# Tuning a nanobody against a Lacticaseibacillus glycosyltransferase

The target was a group 2 family glycosyltransferase from Lacticaseibacillus.

Target sequence: MAETPLITVVVPTYNLGHYFDDSLASIQAQTYANYEVYLIDDASTDGTAKRVDAAASDERYHVIHFDTHRGVSVARNYGLDRAKGEFVTFVDGDDQLEPDFLSTIADGIAQGPADVITVGYNWGRWFESARAHGNGWQRVSKRAMFDAVRARGDAIGGYVWNKAFRVALLRENKIRYDESLALAEDLLFTTEAVVASDNFWFNPAVMYQKINRPGSTIHSATGEMRRTEQQVRRHMDELGRGL

Starting nanobody, numbered sequentially along the chain: EVQLLESGGGLVQAGDSLRLSCAASGRTSSIVEMGWFRQAPGKEREFVAAIYRTSGVTYYADSVKGRFTISRDNAKNTVYLQMNSLKPEDTAIYYCAAIAEDDAEIFDENNPKIYWGQGTQVTVSS

Folding the sequences together gives this model.
Amino acid sequence: MAETPLITVVVPTYNLGHYFDDSLASIQAQTYANYEVYLIDDASTDGTAKRVDAAASDERYHVIHFDTHRGVSVARNYGLDRAKGEFVTFVDGDDQLEPDFLSTIADGIAQGPADVITVGYNWGRWFESARAHGNGWQRVSKRAMFDAVRARGDAIGGYVWNKAFRVALLRENKIRYDESLALAEDLLFTTEAVVASDNFWFNPAVMYQKINRPGSTIHSATGEMRRTEQQVRRHMDELGRGL
Amino acid sequence: EVQLLESGGGLVQAGDSLRLSCAASGRTSSIVEMGWFRQAPGKEREFVAAIYRTSGVTYYADSVKGRFTISRDNAKNTVYLQMNSLKPEDTAIYYCAAIAEDDAEIFDENNPKIYWGQGTQVTVSS
């Protein structure tokens, strides 16, 4: 158990079309074997539900279909509540993983005491390269981690999908996604996890490929969503006081 | 608006070192990442190196990894490119670039605001 910890992968899905096929294939192609997956279909209407069902032949994969569309935070919390792994990661069902994504997380867990593991990502922003090879683990201080999570667009960033979180830490501190948030739910979740944690490891190696789709949530953000993010960022500053 | 000013270019011999600087001015607090690109005659501009402002994470093109080092001085809003073991193939105009967040409420990670310097010539003779 200590050398090959179980990792829980929570994958929310909603109307992802063929993007889900590539995402699933990248999860199935992982070089690390000791994982479980929660594939959570949030009442898709475009054939995604049938694509999710195709994964059920592997006993590591748990397929769940919601009766109604409940939102990404509800889906993520559903998987989190059922996570049996030592660590949990939240992978978006339209993104792609490098083959060593989970093995790199496991290697990070092995560096020493660990609460949050972060890996590098590519979002297609043109300074980043899929071939960038930042190597080696570095321990990150709590202050530096908080600052990097707060900084928009940073290599660490406030994203959940390039991180793995120790499940016991999340449960001991009652950290869950706020299901009432229309935007920045991941930023708040990550910030709460960082404030509650002491042991952070970061490897800048690119292990996560963020896929940009037409019609994604960011393209349709409303004024209310923008005000919500501002409120979350003010709350983050309160949580970070005294760090 | 962010303005970028490169300096430090010149003519050197193969095997020499050279240090480029890029000073940012204007709305520098909005800068997320700075980096260097280069363009040799008749070729497309290519990525060289980049550094994140907050975390200090660096990325390098394969062709320069191990020879070039990017660093920053956030107090001076300046990035540096230390170029060691220079080769004639490194001859190019070197451009500083910065990615900055729009001061809108939501940073658009698919369409960041990008600023470019005027470039500085580096010539490496054999």

Every structure and binding effect described here was predicted by computation, not measured.

## CDR1 and CDR3 around the target's W126

Let's begin with E33S in CDR1, together with I106F and E109G in CDR3. E33 lay against the target's F127, and I106 against its L183, I218 and R226. E109 touched the target's W123, formed a salt bridge with R125 and hydrogen-bonded to Y159.

This mutant was predicted to bind more tightly and became the reference, the design to beat. S33 packed against and hydrogen-bonded to the target's W126, F106 met its A221, and G109 kept only faint contacts. A small, neutral serine may have suited the aromatic patch better than glutamate, though the three swaps shared the credit.

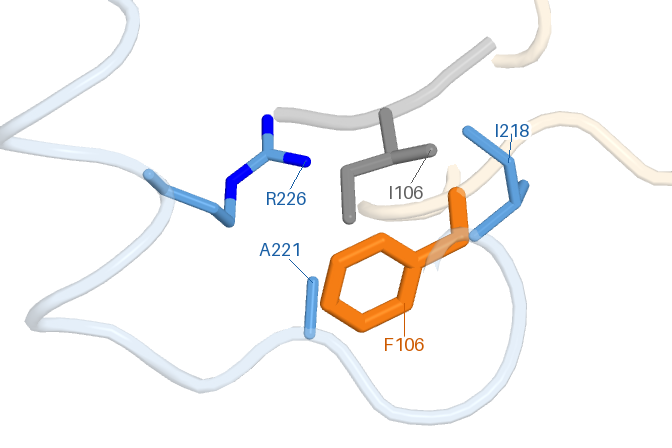
I106F near the target's I218, A221 and R226, with the old binder laid onto the new pose, the old side chain gray, the new one orange and target residues blue. In every panel, a dashed line is a polar contact in that particular model; the text counts only contacts that most of the models share.

Next came G35S, I99V and E105Q. In the reference, G35 grazed the target's W126, I99 rested on its R125 and W126, and E105 had no steady partner.

With these swaps in place, the nanobody became a much weaker binder in the prediction. S35 and Q105 made no lasting contact, V99 only brushed the target's F127, and the binder's S33 and A50 lost their packing on W126. Valine may have been too short to support that patch.

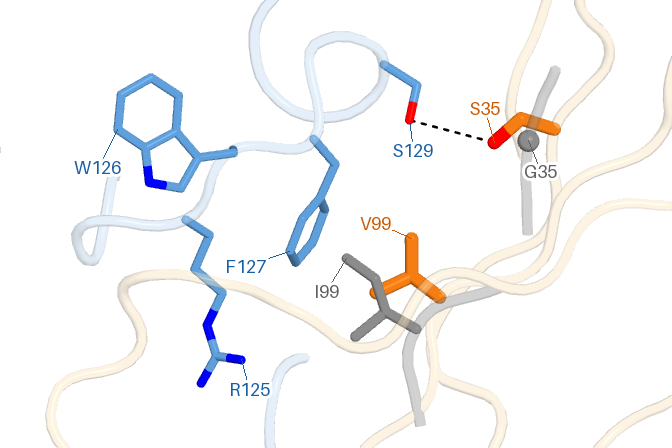
I99V and G35S beside the target's R125, W126 and F127.

Another mutant combined E105L, F107L and P112E. E105 was unpartnered, F107 skimmed the target's I218, and P112 leaned on its R125.

The computed effect on binding was unfavorable. Yet L105 packed against the target's L183, A221, M225 and E229, and E112 gained a salt bridge to R125, while L107 just grazed W123. The binder's S33 traded its packing on the target's W126 for F127, but the contacts offered no clear explanation.

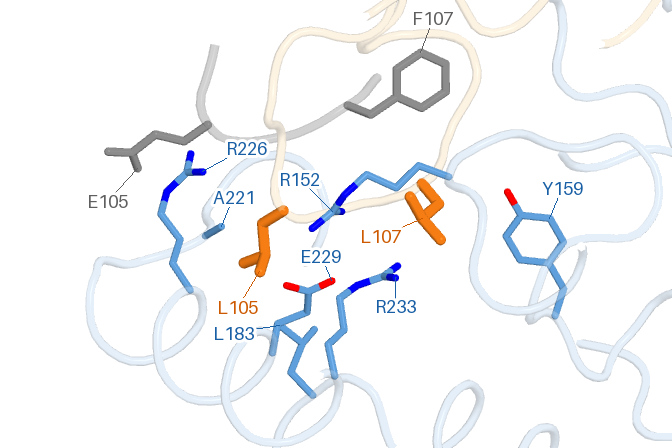
F107L and E105L near the target's L183, A221 and E229, with the old binder laid onto the new pose.

## CDR2 at the target's D154, and CDR3 near its I218

Now consider Y52D, S55R and F107P. Y52 covered the target's D154 and A155, S55 hydrogen-bonded to D154 through both backbone and side chain, and F107 lightly touched I218.

This version was predicted to bind far more loosely, and no reliable pose emerged. Plausibly, aspartate put a negative charge beside the target's D154, arginine could not reproduce serine's close hydrogen bonding, and proline constrained CDR3.

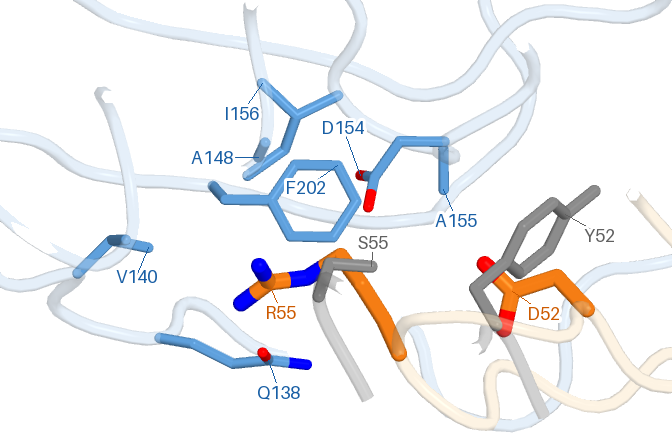
S55R and Y52D by the target's D154, A155 and F202.

I99G, F107L and N110L were tried together. I99 sat on the target's R125 and W126, F107 was at the edge of I218, and N110 hydrogen-bonded to N212.

Once they were introduced, the modelled binder was weaker. L107 packed on the target's I218, L110 brushed I218 and H219, and G99 hardly reached W126, against which the binder's S33 also stopped packing. Removing the side chain at 99 probably left that tryptophan poorly supported.

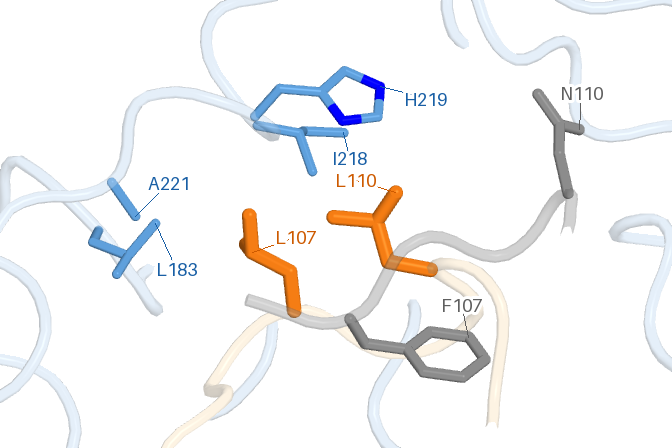
F107L and N110L near the target's I218 and H219, with the old binder laid onto the new pose.

Y52D appeared again, with F106L and D108G. Y52 lay over the target's D154 and A155, F106 touched its A221, and D108 grazed N212.

The predicted effect was strongly unfavorable, leaving no trustworthy pose to inspect. Both mutants carrying Y52D had behaved this way, which cast suspicion on replacing that ring with an acid.

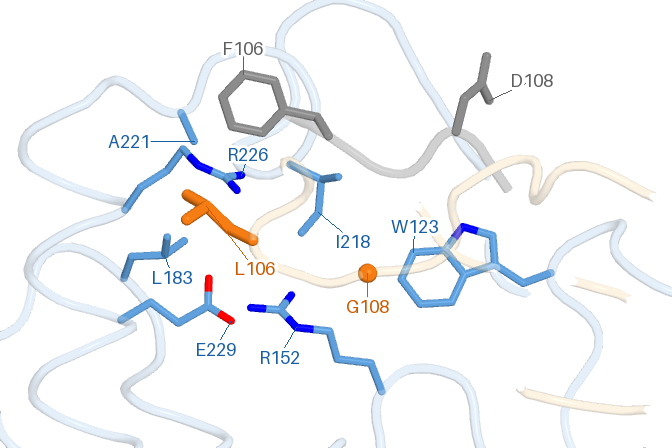
F106L and D108G near the target's I218, A221 and R226, with the mutant laid onto the reference pose.

## The base of CDR3 and its neighbors

A97S was then paired with D108G. A97 packed against the target's W126, while D108 had only its glancing contact with N212.

The pair was expected to loosen binding. S97 retained just a light touch on the tryptophan, and G108 had no steady partner. A hydroxyl may have been a poor substitute for a plain methyl against that ring.

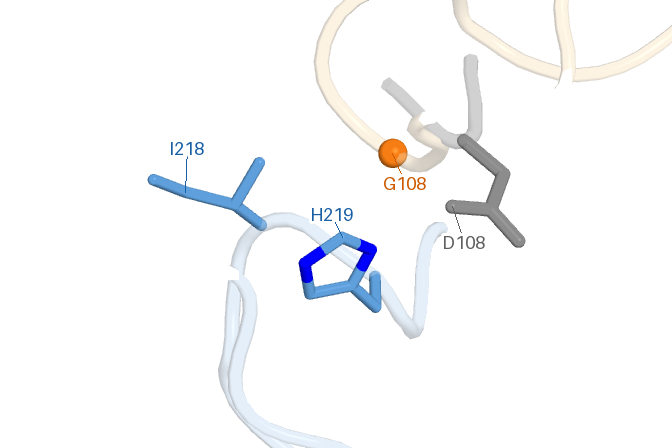
D108G near the target's I218 and H219, with the old binder laid onto the new pose.

Take Y59L, A98P and F106M next. Y59, in CDR2, touched the target's F127, A132 and P204 and hydrogen-bonded to the P204 backbone. A98 grazed the target's W126, and F106 met its A221.

These swaps made a far weaker predicted binder, with no dependable pose. Leucine could not supply tyrosine's hydrogen bond, and proline might have distorted the base of CDR3.

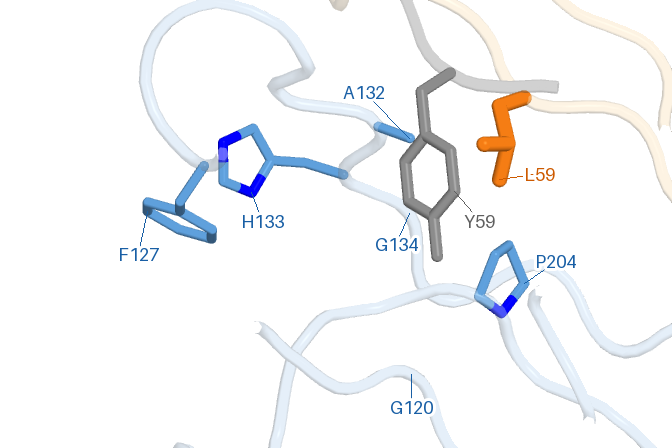
Y59L among the target's F127, A132 and P204.

G35Y, A97T and F107L followed. G35 and A97 both bordered the target's W126, the former only faintly, and F107 skimmed its I218.

The computed effect was heavily unfavorable, and the binder could not be placed with confidence. Two small residues beside the tryptophan had grown at once, so crowding was a reasonable guess.

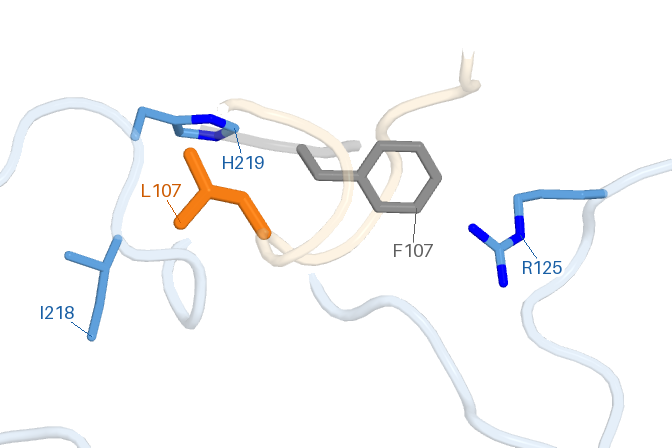
F107L with the target's R125, I218 and H219.

## CDR2 along the target's A151 and F202

Here T54V joined D108G. T54 rested against the target's D147 and A151, and D108 was barely in reach of N212.

This mutant was predicted to bind more tightly, and both swaps entered the reference. V54 kept threonine's partners, while G108 brushed the target's T217. Valine, similar in shape but nonpolar, may have suited the methyl of A151. D108G had earlier accompanied a predicted loss, but neither swap was tested alone.

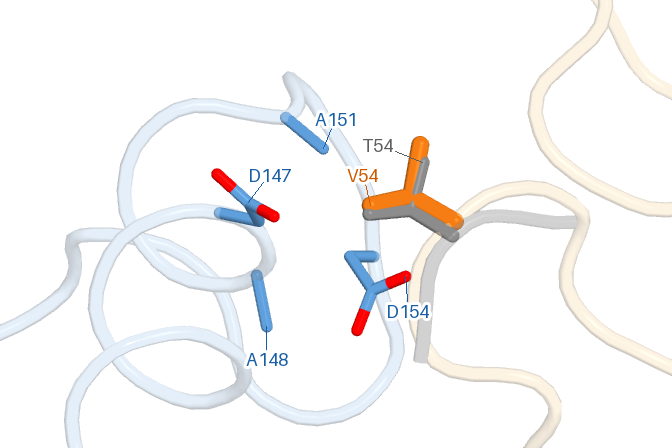
T54V against the target's D147 and A151.

V57F, A98F and I99Y added three aromatic rings. V57 had touched the target's A155 and F202, A98 had grazed W126, and I99 had packed on R125 and W126.

With them, the nanobody became a weaker binder in the model. F57 reached the target's Q138, I156 and F202, Y99 added a hydrogen bond to R125, and F98 found no steady partner. But the pose shifted, costing the binder's Y59 its hold on the target's F127 and its bond to P204. The extra bulk probably displaced existing contacts.

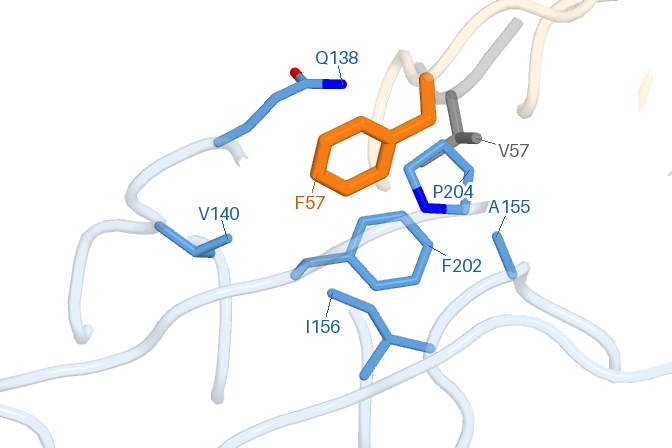
V57F near the target's Q138, I156 and F202.

Then came Y52V, A97L and D103W. Y52 covered the target's D154 and A155, A97 met its W126, and D103 lightly touched R226.

The predicted effect was severely unfavorable, with no convincing pose. Since valine carries no charge, losing the ring itself may have mattered in all the Y52 mutants, although leucine at 97 or tryptophan at 103 could also have been responsible here.

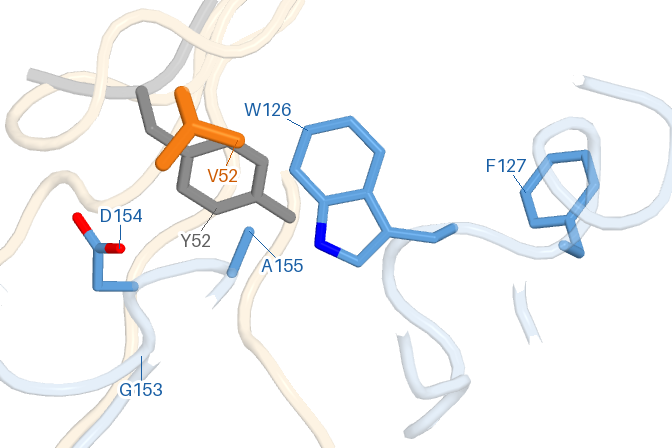
Y52V by the target's G153, D154 and A155.

## The loops facing the target's G153, W126 and I218

V32L and I114M were both conservative swaps. V32, in CDR1, sat against the target's G153, and I114, in CDR3, against its W126.

The mutant was computed to bind more loosely. M114 still packed on the tryptophan, whereas L32 only skimmed the target's R152 and G153. Compact valine perhaps fitted the backbone at that glycine better.

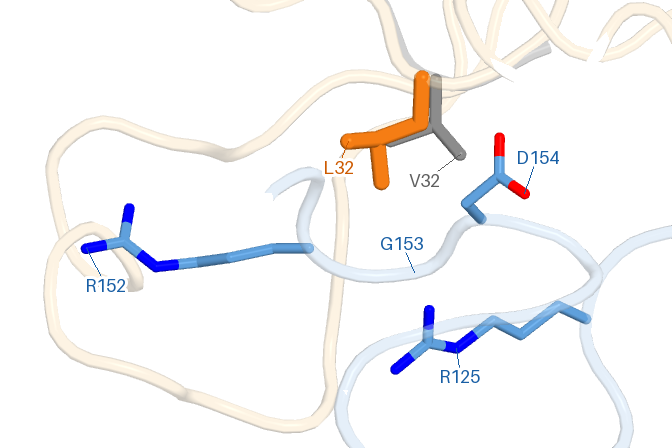
V32L next to the target's R152 and G153.

I99L, A104I and N110L all fell in CDR3. I99 lay on the target's R125 and W126, A104 grazed R226, and N110 now hydrogen-bonded to T217.

Once they went in, the predicted binder was tighter, and it became the reference. L99 kept the packing on the target's W126, I104 remained marginal, and L110 settled on I218. The binder's unchanged F107 gained contacts with the target's L183, A221 and M225. Better hydrophobic packing across the loop was a likely cause, though N110L had also appeared in a weaker mutant.

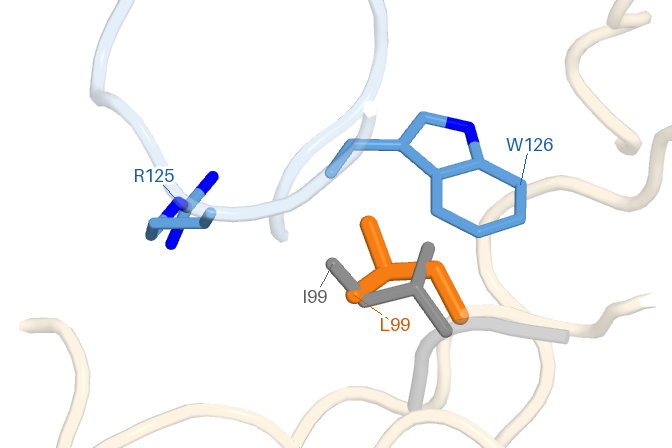
I99L beside the target's R125 and W126.

Consider Y59M, E105L and F106Y. Y59 held the target's F127, A132 and P204. In this reference, E105 packed on the target's W123, hydrogen-bonded to Y159 and formed a salt bridge with R125, while F106 touched E229.

The computed effect was sharply unfavorable, and the pose moved. M59 only brushed the target's R131, L105 made a backbone hydrogen bond to R152, and Y106 met L183. The binder's Y60 also lost its backbone bond to the target's H133. Removing two polar anchors together probably unsettled the interface.

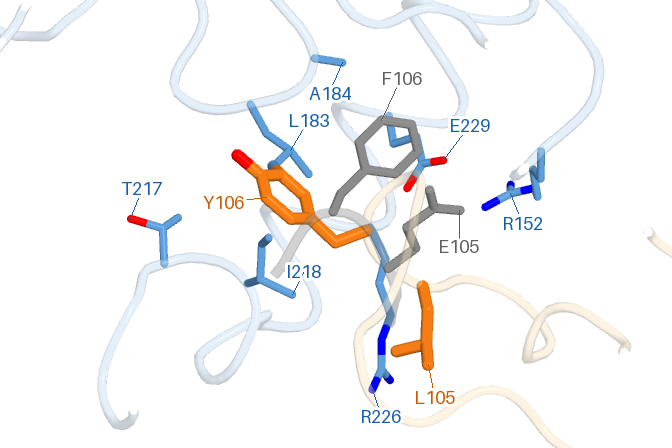
F106Y and E105L near the target's R152, L183 and E229.

## What this target wants

The best design carried E33S, T54V, I99L, A104I, I106F, D108G, E109G and N110L. It had a confidently modelled interface and was predicted to bind far better than the starting nanobody.

Final sequence: EVQLLESGGGLVQAGDSLRLSCAASGRTSSIVSMGWFRQAPGKEREFVAAIYRVSGVTYYADSVKGRFTISRDNAKNTVYLQMNSLKPEDTAIYYCAALAEDDIEFFGGLNPKIYWGQGTQVTVSS

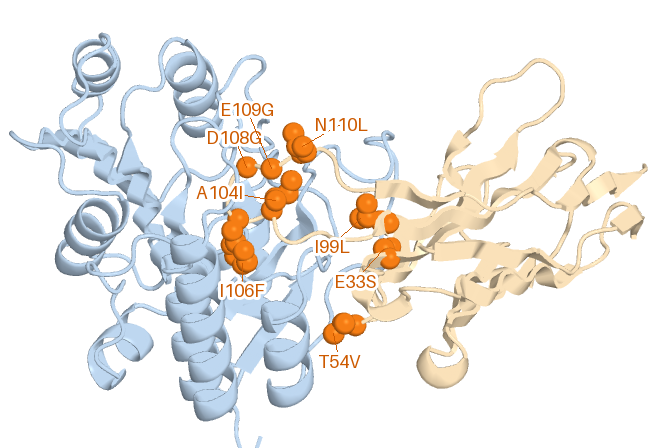
The final complex, with the target pale blue, the binder pale orange and the side chains changed from the start as orange spheres.

Because swaps always came in groups, the preferences at single positions remained inferences. Around the target's W126 and F127, the predictions favored a close-fitting, mostly nonpolar cradle: small residues at binder positions 33, 35 and 97, leucine or isoleucine at 99, and the existing F37, F47 and I114.

In CDR2, they favored tyrosines at 52 and 59, serine at 55 to bond with the target's D154, and compact valines at 54 and 57. In CDR3, they favored F106, with F107 and L110 covering the target's hydrophobic L183, I218, A221 and M225, and acids at 101, 103 and 105 facing its R125 and R226.

The changes to avoid, by these predictions, were replacing either CDR2 tyrosine or F107, shortening residue 99, and enlarging the small residues beside the target's W126. New contacts alone were no guarantee of a better prediction when established ones were lost.